# Tuning a nanobody against SCIN-D

A phenylalanine, a flat aromatic ring carried on a helix, is the landmark of this site on SCIN-D from Staphylococcus aureus. The binder is a 113-residue nanobody. Every structure and binding verdict here comes from computation, not experiment.

Target sequence: GSTGSSKSETTSHTYQHQALVDQLHELIANTDLNKLSYLNLDAFQKRDILAAHYIAKSAIRTKNLDQMTKAKQRLESIYNSISNPLHSQNN

Starting nanobody: DVQLQASGGGSVQAGGSLRLSCVASQNISRFLSMGWYRQVPGSQRERVALISAERTDYAGSVEGRFTISRDNAKNSIYLQMNNLKPEDSAVYYCRAIGARVYWGQGTQVTVSS

Predicted complex (target, then binder):
Amino acid sequence: GSTGSSKSETTSHTYQHQALVDQLHELIANTDLNKLSYLNLDAFQKRDILAAHYIAKSAIRTKNLDQMTKAKQRLESIYNSISNPLHSQNN
Amino acid sequence: DVQLQASGGGSVQAGGSLRLSCVASQNISRFLSMGWYRQVPGSQRERVALISAERTDYAGSVEGRFTISRDNAKNSIYLQMNNLKPEDSAVYYCRAIGARVYWGQGTQVTVSS
Repeated sequence: GSTGSSKSETTSHTYQHQALVDQLHELIANTDLNKLSYLNLDAFQKRDILAAHYIAKSAIRTKNLDQMTKAKQRLESIYNSISNPLHSQNN
Repeated sequence: DVQLQASGGGSVQAGGSLRLSCVASQNISRFLSMGWYRQVPGSQRERVALISAERTDYAGSVEGRFTISRDNAKNSIYLQMNNLKPEDSAVYYCRAIGARVYWGQGTQVTVSS
């Protein structure tokens, strides 16, 4: 067909947008400050996390795919920092 | 597990400078934040300086005199301490926040008048 993608063009455009929205909502939920209380974060760390949440929510609201991708990368970095105490799959 | 090794302490006269180093056993870009705390005997550890990918923060008593920095290639953070005063004498500890809170061994800083 005229669009010829090895994957449906829907996957490359529409589903990518919605998948990204869904991933961002999940990452925001998984980095909620209440879930991170065990780290005894002070205002310094909390400000960084809340700023990342704000940026992600803003990118979703404005439908800015570039900013959504950047927000996802940042939230993934935060999530990976807090979710892998031994790192390896040891456990 | 994550290990943090602090070094660079020593004795210096007031007005002098020291540079502390903290080397981590893993890629420091994976920590949420790192920083320096200090403690005199009989007191609680107090924040000195914090650093994240986006920002730094300093205790008021050291602002303008101390500078925190990081070098991801060397898995290290540093504390440049200038214009040292006797009240800066303490054991300095490196801390990282990731999957949990990690503390290094302390390094002694002694500033004589």

Numbering runs sequentially along each chain, with no antibody scheme. Swaps are always in the binder, and the residues they touch belong to the target. Each variant is compared with the template, the best design so far.

## Variant 1: S33Y+S52R+A99I

Binder S33 in CDR1 and S52 in CDR2 flank that phenylalanine, target F44, and hydrogen-bond to Q45 and D48 respectively. A99 in CDR3 rests on target N84 and P85 and makes a backbone hydrogen bond with S81.

The triple substitution sharply reduces predicted affinity. No reliable pose emerges. Enlarging both serines may crowd F44, though the swaps can't be judged separately.

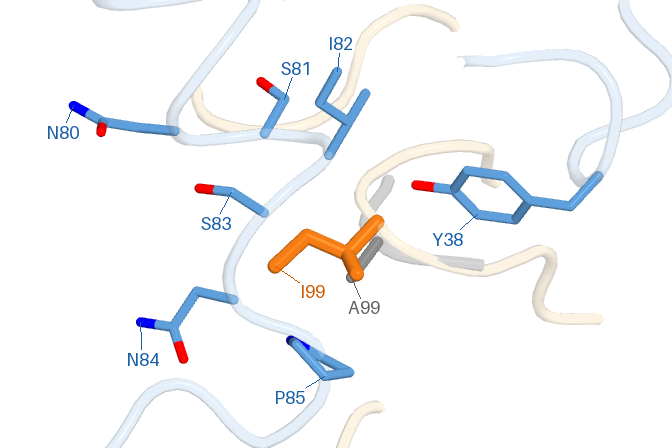
A99I overlaid on the starting pose near target S81, N84 and P85, with the old side chain gray, the new one orange and the target blue. These views use one predicted model apiece and draw its polar contacts as dashes; the text goes by what most predictions agree on, which may be fewer bonds.

## Variant 2: S33Y+R55I+Y102K

S33 again gives up its hydroxyl beside target Q45. Binder R55 in CDR2 lies against target F44 and R47, hydrogen-bonds to the F44 backbone and salt-bridges D48. Y102 in CDR3 only grazes P85.

With these swaps, the target is expected to find the binder a much looser partner. The model can't place it confidently. S33Y is shared with variant 1, making it a suspect without proving the case.

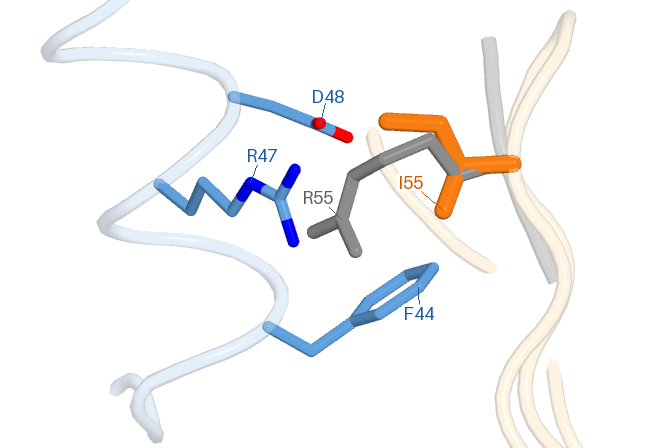
R55I overlaid on the starting pose beside target F44, R47 and D48.

## Variant 3: L32W

Binder L32 in CDR1 nestles among target Q45, I49 and I78, a largely hydrophobic spot.

L32W likely disfavors complex formation, and strongly. There is no trustworthy pose to inspect. Perhaps this particular binder can't settle in with the larger ring.

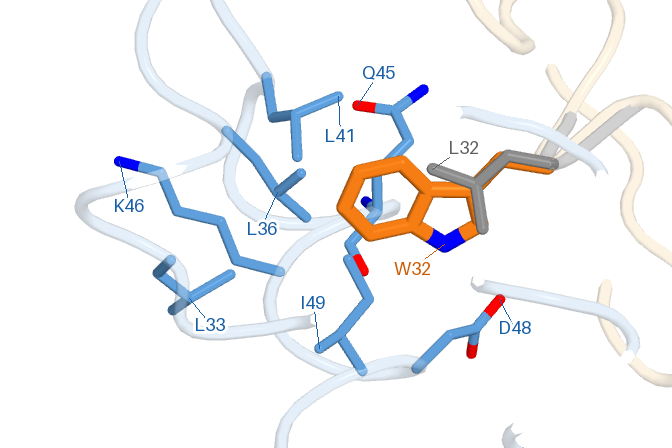
L32W overlaid on the starting pose near target L36, L41, Q45 and I49.

## Variant 4: L32W+L50A+A99R

The same swap at L32 comes with two others. Binder L50 in CDR2 leans on target F44, while A99 sits against N84 and P85 and pairs backbones with S81.

In silico, affinity improves greatly, and this becomes the template. W32 keeps the leucine's contacts, adds target L36, L41 and I82, and hydrogen-bonds to D48. A50 still touches F44, and R99 retains the S81 bond but leaves N84 and P85. The binder's framework R47 now reaches F44 and salt-bridges D42, despite approaching the target's own R47. Binder R55 loses its bond to the F44 backbone.

Tryptophan looks well suited here, offering a broad nonpolar face plus a hydrogen-bond donor. Yet it fares badly alone, so it evidently needs one or both companions. Trimming L50 may let the binder reseat around F44.

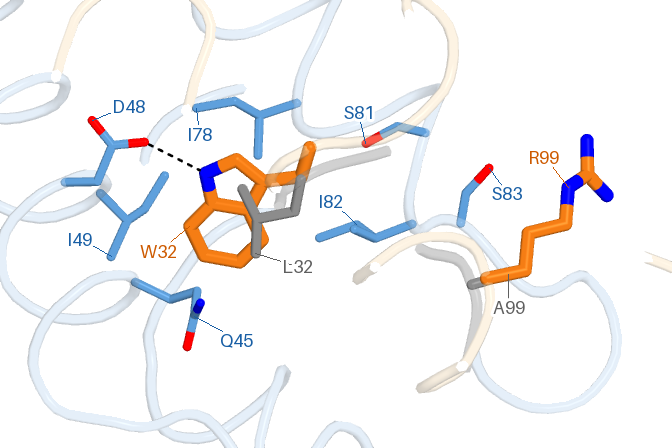
L32W and A99R with target Q45, D48, I49, I78, S81 and I82.

## Variant 5: F31S+S52T+R100S

Binder F31 in CDR1 and R100 in CDR3 barely reach target S81 and L39, respectively. S52 sits on F44 and, in this template, hydrogen-bonds to D48 and R74.

Carrying these swaps, the nanobody is probably a far weaker binder. Its placement is uncertain. Threonine keeps a hydroxyl but adds a methyl that may not fit, and the other two swaps could alter loop shape.

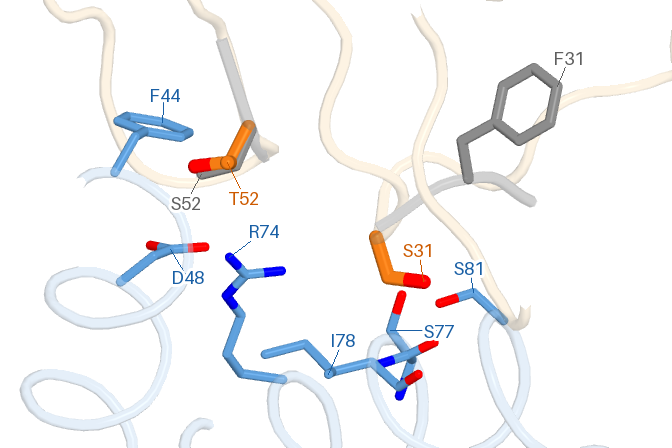
S52T and F31S overlaid on the template pose near target F44, D48, R74 and S81.

## Variant 6: A50F+S52V+R55G

All three CDR2 residues touch target F44. Binder S52 also hydrogen-bonds to D48 and R74, and R55 salt-bridges D48.

Here's the takeaway: predicted binding deteriorates badly. No convincing complex forms in the model. Valine and glycine can't supply those side-chain bonds, and a ring at 50 may compete with F44 for space.

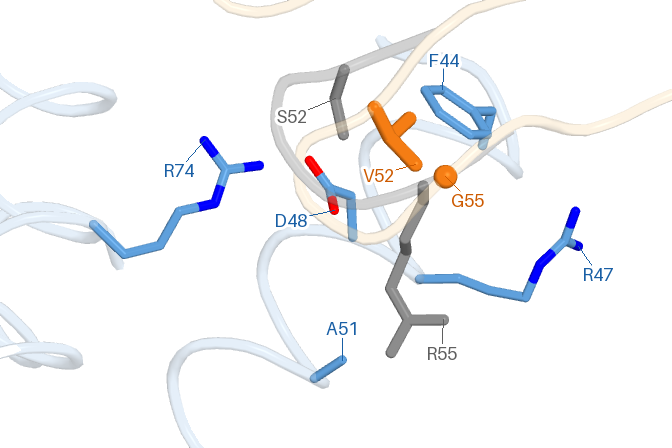
S52V and R55G overlaid on the template pose near target F44, D48 and R74.

## Variant 7: R30L+S33Y+I51M

Binder R30 in CDR1 skims target S81, and I51 in CDR2 skims F44. S33 contacts F44 and hydrogen-bonds to Q45.

These substitutions greatly reduce computed affinity, leaving no dependable pose. All three variants with S33Y behave this way, suggesting little room beside F44 and Q45, although that swap never appears alone.

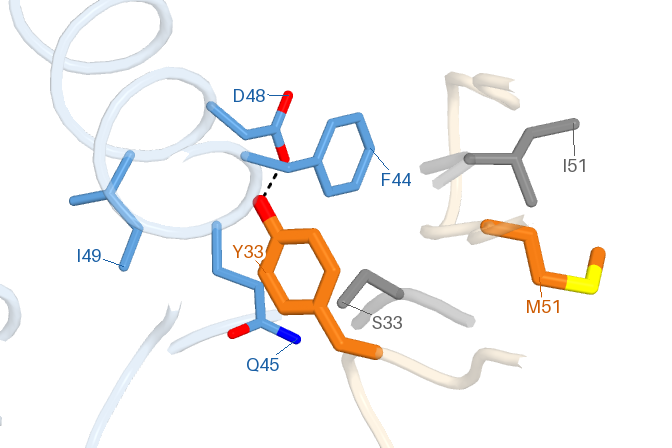
S33Y and I51M near target F44, Q45, D48 and I49.

## Variant 8: R55Q

Binder R55 lies against target F44 and D48, forming a salt bridge with the latter.

If R55Q is engineered in, the target is predicted to find an essentially unchanged partner, so the template stays. Q55 keeps the F44 contact without the salt bridge. That charge pair seems dispensable, perhaps because target R47 puts another positive charge nearby.

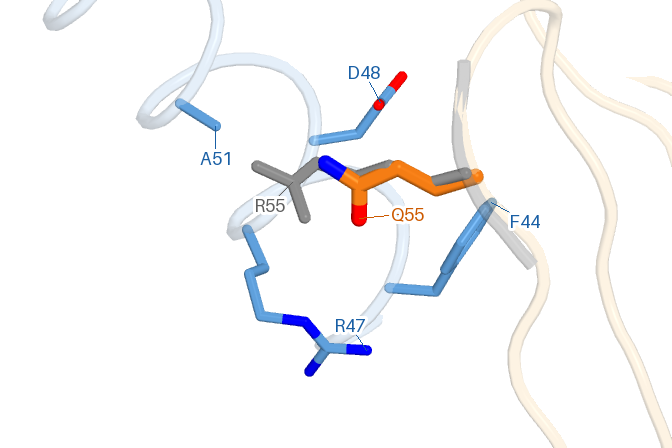
R55Q beside target F44, R47, D48 and A51.

## Variant 9: E54V+R55K+I97L

Binder E54 in CDR2 rests against target R74, and R55 contacts F44 and salt-bridges D48. I97 in CDR3 sits on L39 and Q45.

This trio likely disfavors complex formation by a wide margin. The new residues touch the same partners, though K55 makes no salt bridge. Binder W32 loses target I82, and V101 loses L39. Since variant 8 tolerates losing the bridge, looser hydrophobic packing or removing the acid beside R74 is the more plausible cause.

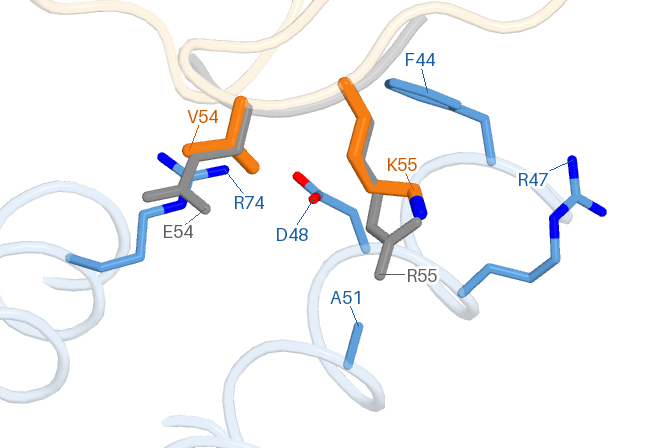
R55K and E54V with target F44, R47, D48 and R74.

## Variant 10: R55S+I97G+G98N

Binder R55 contacts target F44 and D48, I97 covers L39 and Q45, and G98 in CDR3 lightly brushes L39, S81 and I82.

In silico, affinity declines steeply, and the pose is unresolved. Glycine at 97 removes the side chain covering L39, while asparagine at 98 may crowd or reshape the loop. Either could contribute, as could shortening 55.

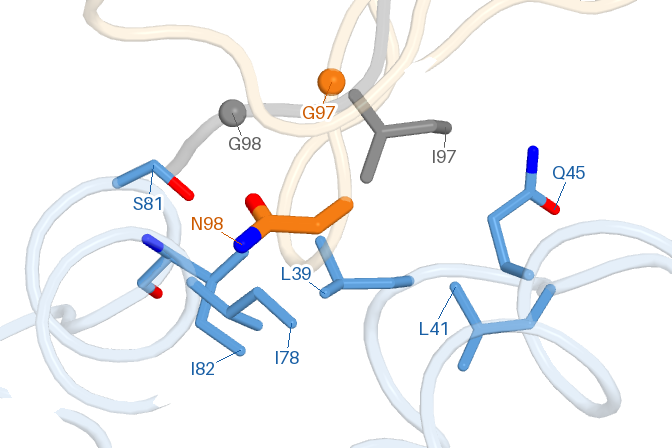
G98N and I97G overlaid on the template pose near target L39, Q45, S81 and I82.

## Variant 11: I51T

Binder I51 makes only glancing contact with target F44.

Carrying I51T, the nanobody is probably a stronger binder, and it becomes the template. T51 is just as peripheral, so the contacts don't explain the gain. An indirect effect on CDR2 shape is possible.

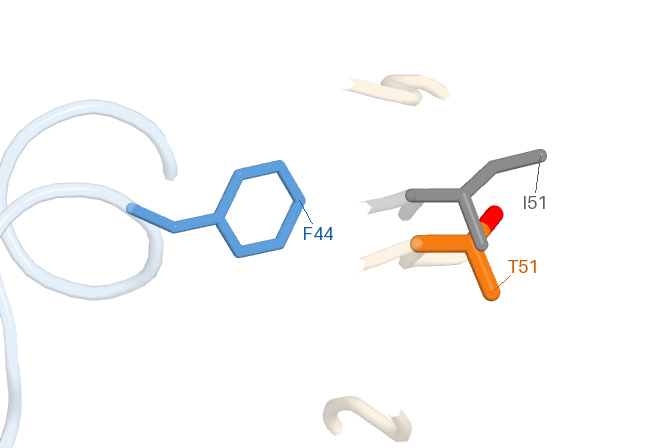
I51T beside target F44.

## Variant 12: R55Q+R99Y+V101A

Binder R55 salt-bridges target D48 and touches F44, but also sits near the like charge of target R47. R99 pairs backbones with S81, and V101 in CDR3 contacts L39.

The takeaway here is that predicted binding improves, and all three swaps enter the template. Q55 touches F44 and D48 without the repulsion. Y99 keeps the backbone bond and spreads over target S83, N84 and P85. A101 largely withdraws from L39, whose backbone gains a hydrogen bond from binder R95.

Aromatic rings pack well against proline, and R55Q alone is neutral on an earlier template. That makes Y99 an attractive explanation, but it isn't isolated.

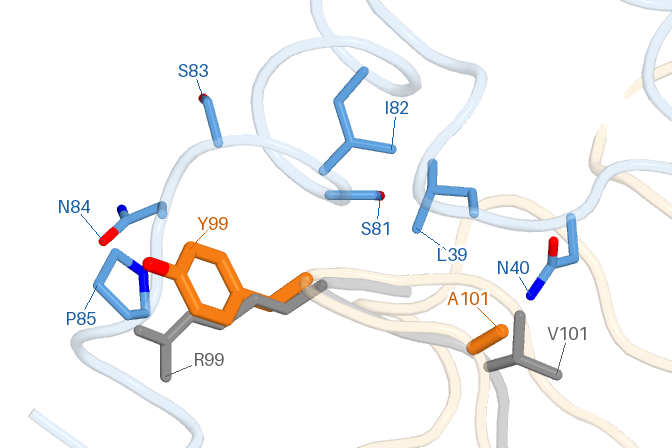
R99Y and V101A with target L39, S81, S83, N84 and P85.

## Variant 13: A50I+I97V+R100K

Binder A50 touches target F44, I97 contacts L39 and Q45, and R100 just reaches L39.

These substitutions markedly reduce modelled affinity. I50 touches target D42 as well as F44, while binder R47 loses its D42 salt bridge and F44 contact. V97 no longer reaches Q45, and K100 remains marginal. The bulkier residue at 50 may displace the framework arginine, which would fit those contacts first appearing alongside L50A.

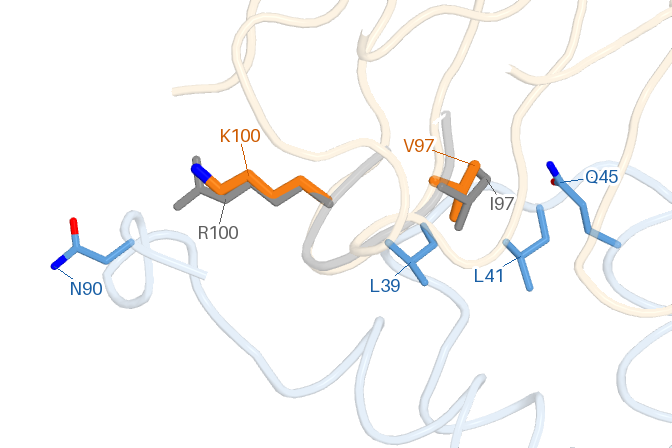
I97V and R100K near target L39, L41 and Q45.

## Variant 14: F31W+D57E+G98L

Binder F31 grazes target S81, and G98 grazes L39, S81 and I82. D57 in CDR2 lies against F44 and salt-bridges target R47.

With this set engineered in, the target is expected to find a far looser partner. E57 keeps both interactions, and W31 and L98 barely meet S81. Binder W32 and R95 even gain hydrogen bonds, to S81 and Q45 respectively. The contacts offer no clear explanation, though replacing glycine might strain CDR3.

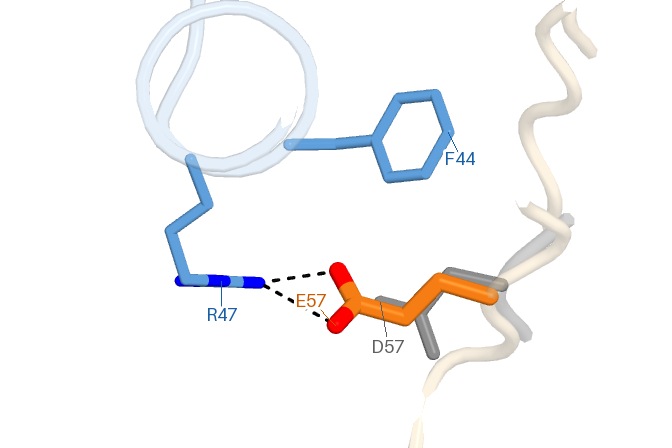
D57E beside target F44 and R47.

## Variant 15: T51W+S52N+E54W

Binder T51 is at the fringe of target F44, S52 touches that ring and hydrogen-bonds to D48, and E54 rests on R74.

The combination likely disfavors complex formation considerably. All three replacements keep the same contacts, so the cause is hidden. Two tryptophans may distort CDR2, or the acid beside R74 may be missed.

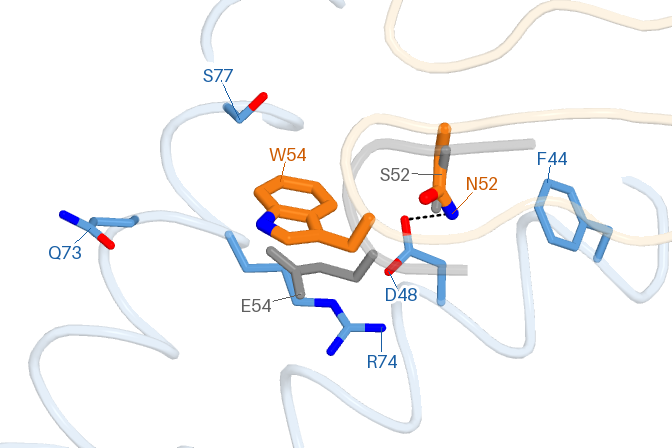
S52N and E54W near target F44, D48 and R74.

## Variant 16: D57Y

Binder D57 contacts target F44 and forms a salt bridge with target R47.

In silico, affinity falls far below the template's, with no credible pose. This single swap pins the loss on position 57. Tyrosine removes the countercharge to target R47 and adds bulk beside F44, and either could be responsible.

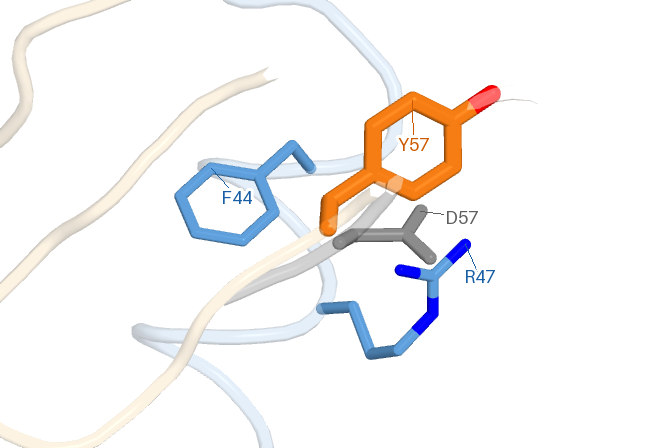
D57Y overlaid on the template pose beside target F44 and R47.

## Variant 17: W32S+E54L+Q55R

Binder W32 sits among target L36, L41, Q45, I49, I78 and I82 and hydrogen-bonds to D48. E54 touches R74, and Q55 touches F44 and D48.

Carrying these swaps, the nanobody is probably a much weaker binder. S32 makes only faint contacts, and R55 again approaches target R47. L54 adds target A51, A52 and I55, but binder S33 loses its Q45 bond and I97 loses L39. Vacating the hydrophobic pocket plausibly outweighs the extra packing at the edge.

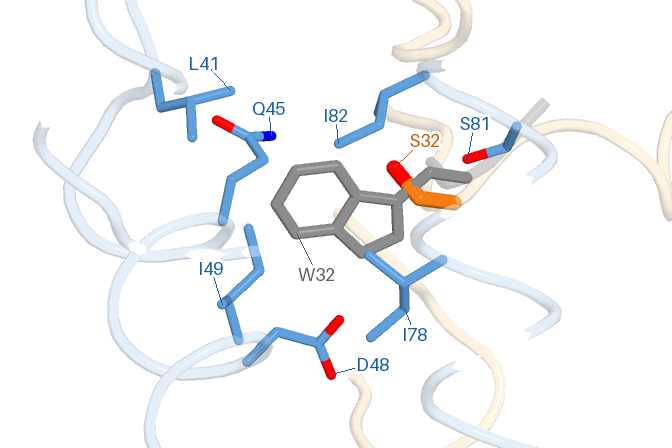
W32S among target L41, Q45, D48, I49, I78 and I82.

## What SCIN-D wants from a binder

The best design is variant 12, carrying L32W+L50A+I51T+R55Q+A99Y+V101A relative to the start. Its predicted binding is far better, and its modelled interface is confident.

Final sequence: DVQLQASGGGSVQAGGSLRLSCVASQNISRFWSMGWYRQVPGSQRERVAATSAEQTDYAGSVEGRFTISRDNAKNSIYLQMNNLKPEDSAVYYCRAIGYRAYWGQGTQVTVSS

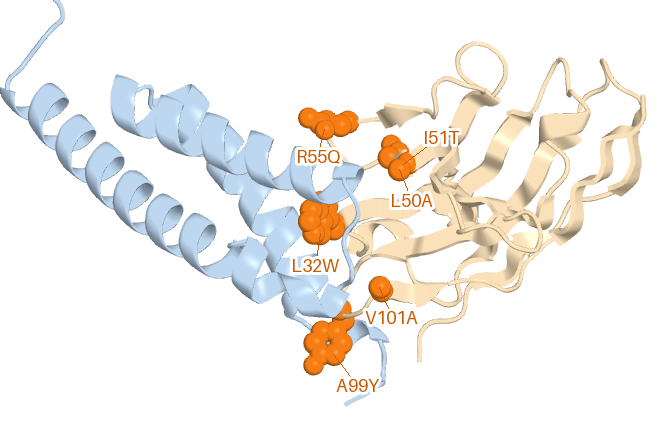
The final complex, with the target pale blue, the binder pale orange and side chains changed from the start as orange spheres.

The predictions favor tryptophan at binder position 32, filling the pocket of target L36, L41, I49, I78 and I82, provided it has support from accompanying swaps. Around target F44 they favor small side chains: alanine at 50 and serines at 33 and 52, which hydrogen-bond to Q45 and D48. Threonine is preferred over isoleucine at 51, for unclear reasons.

The favored charge pattern puts binder D57 against target R47, and binder R47 and R95 against target D42. Neutral glutamine suffices at 55. In CDR3, the best model has isoleucine at 97 covering L39, glycine at 98, and tyrosine at 99 lying over S83 to P85 with its backbone bonded to S81.

The predictions argue against tyrosine at 57 and, less directly because those swaps come in groups, against bulk at 33, 50 or 52, shrinking 32 or 97, and replacing E54 or G98.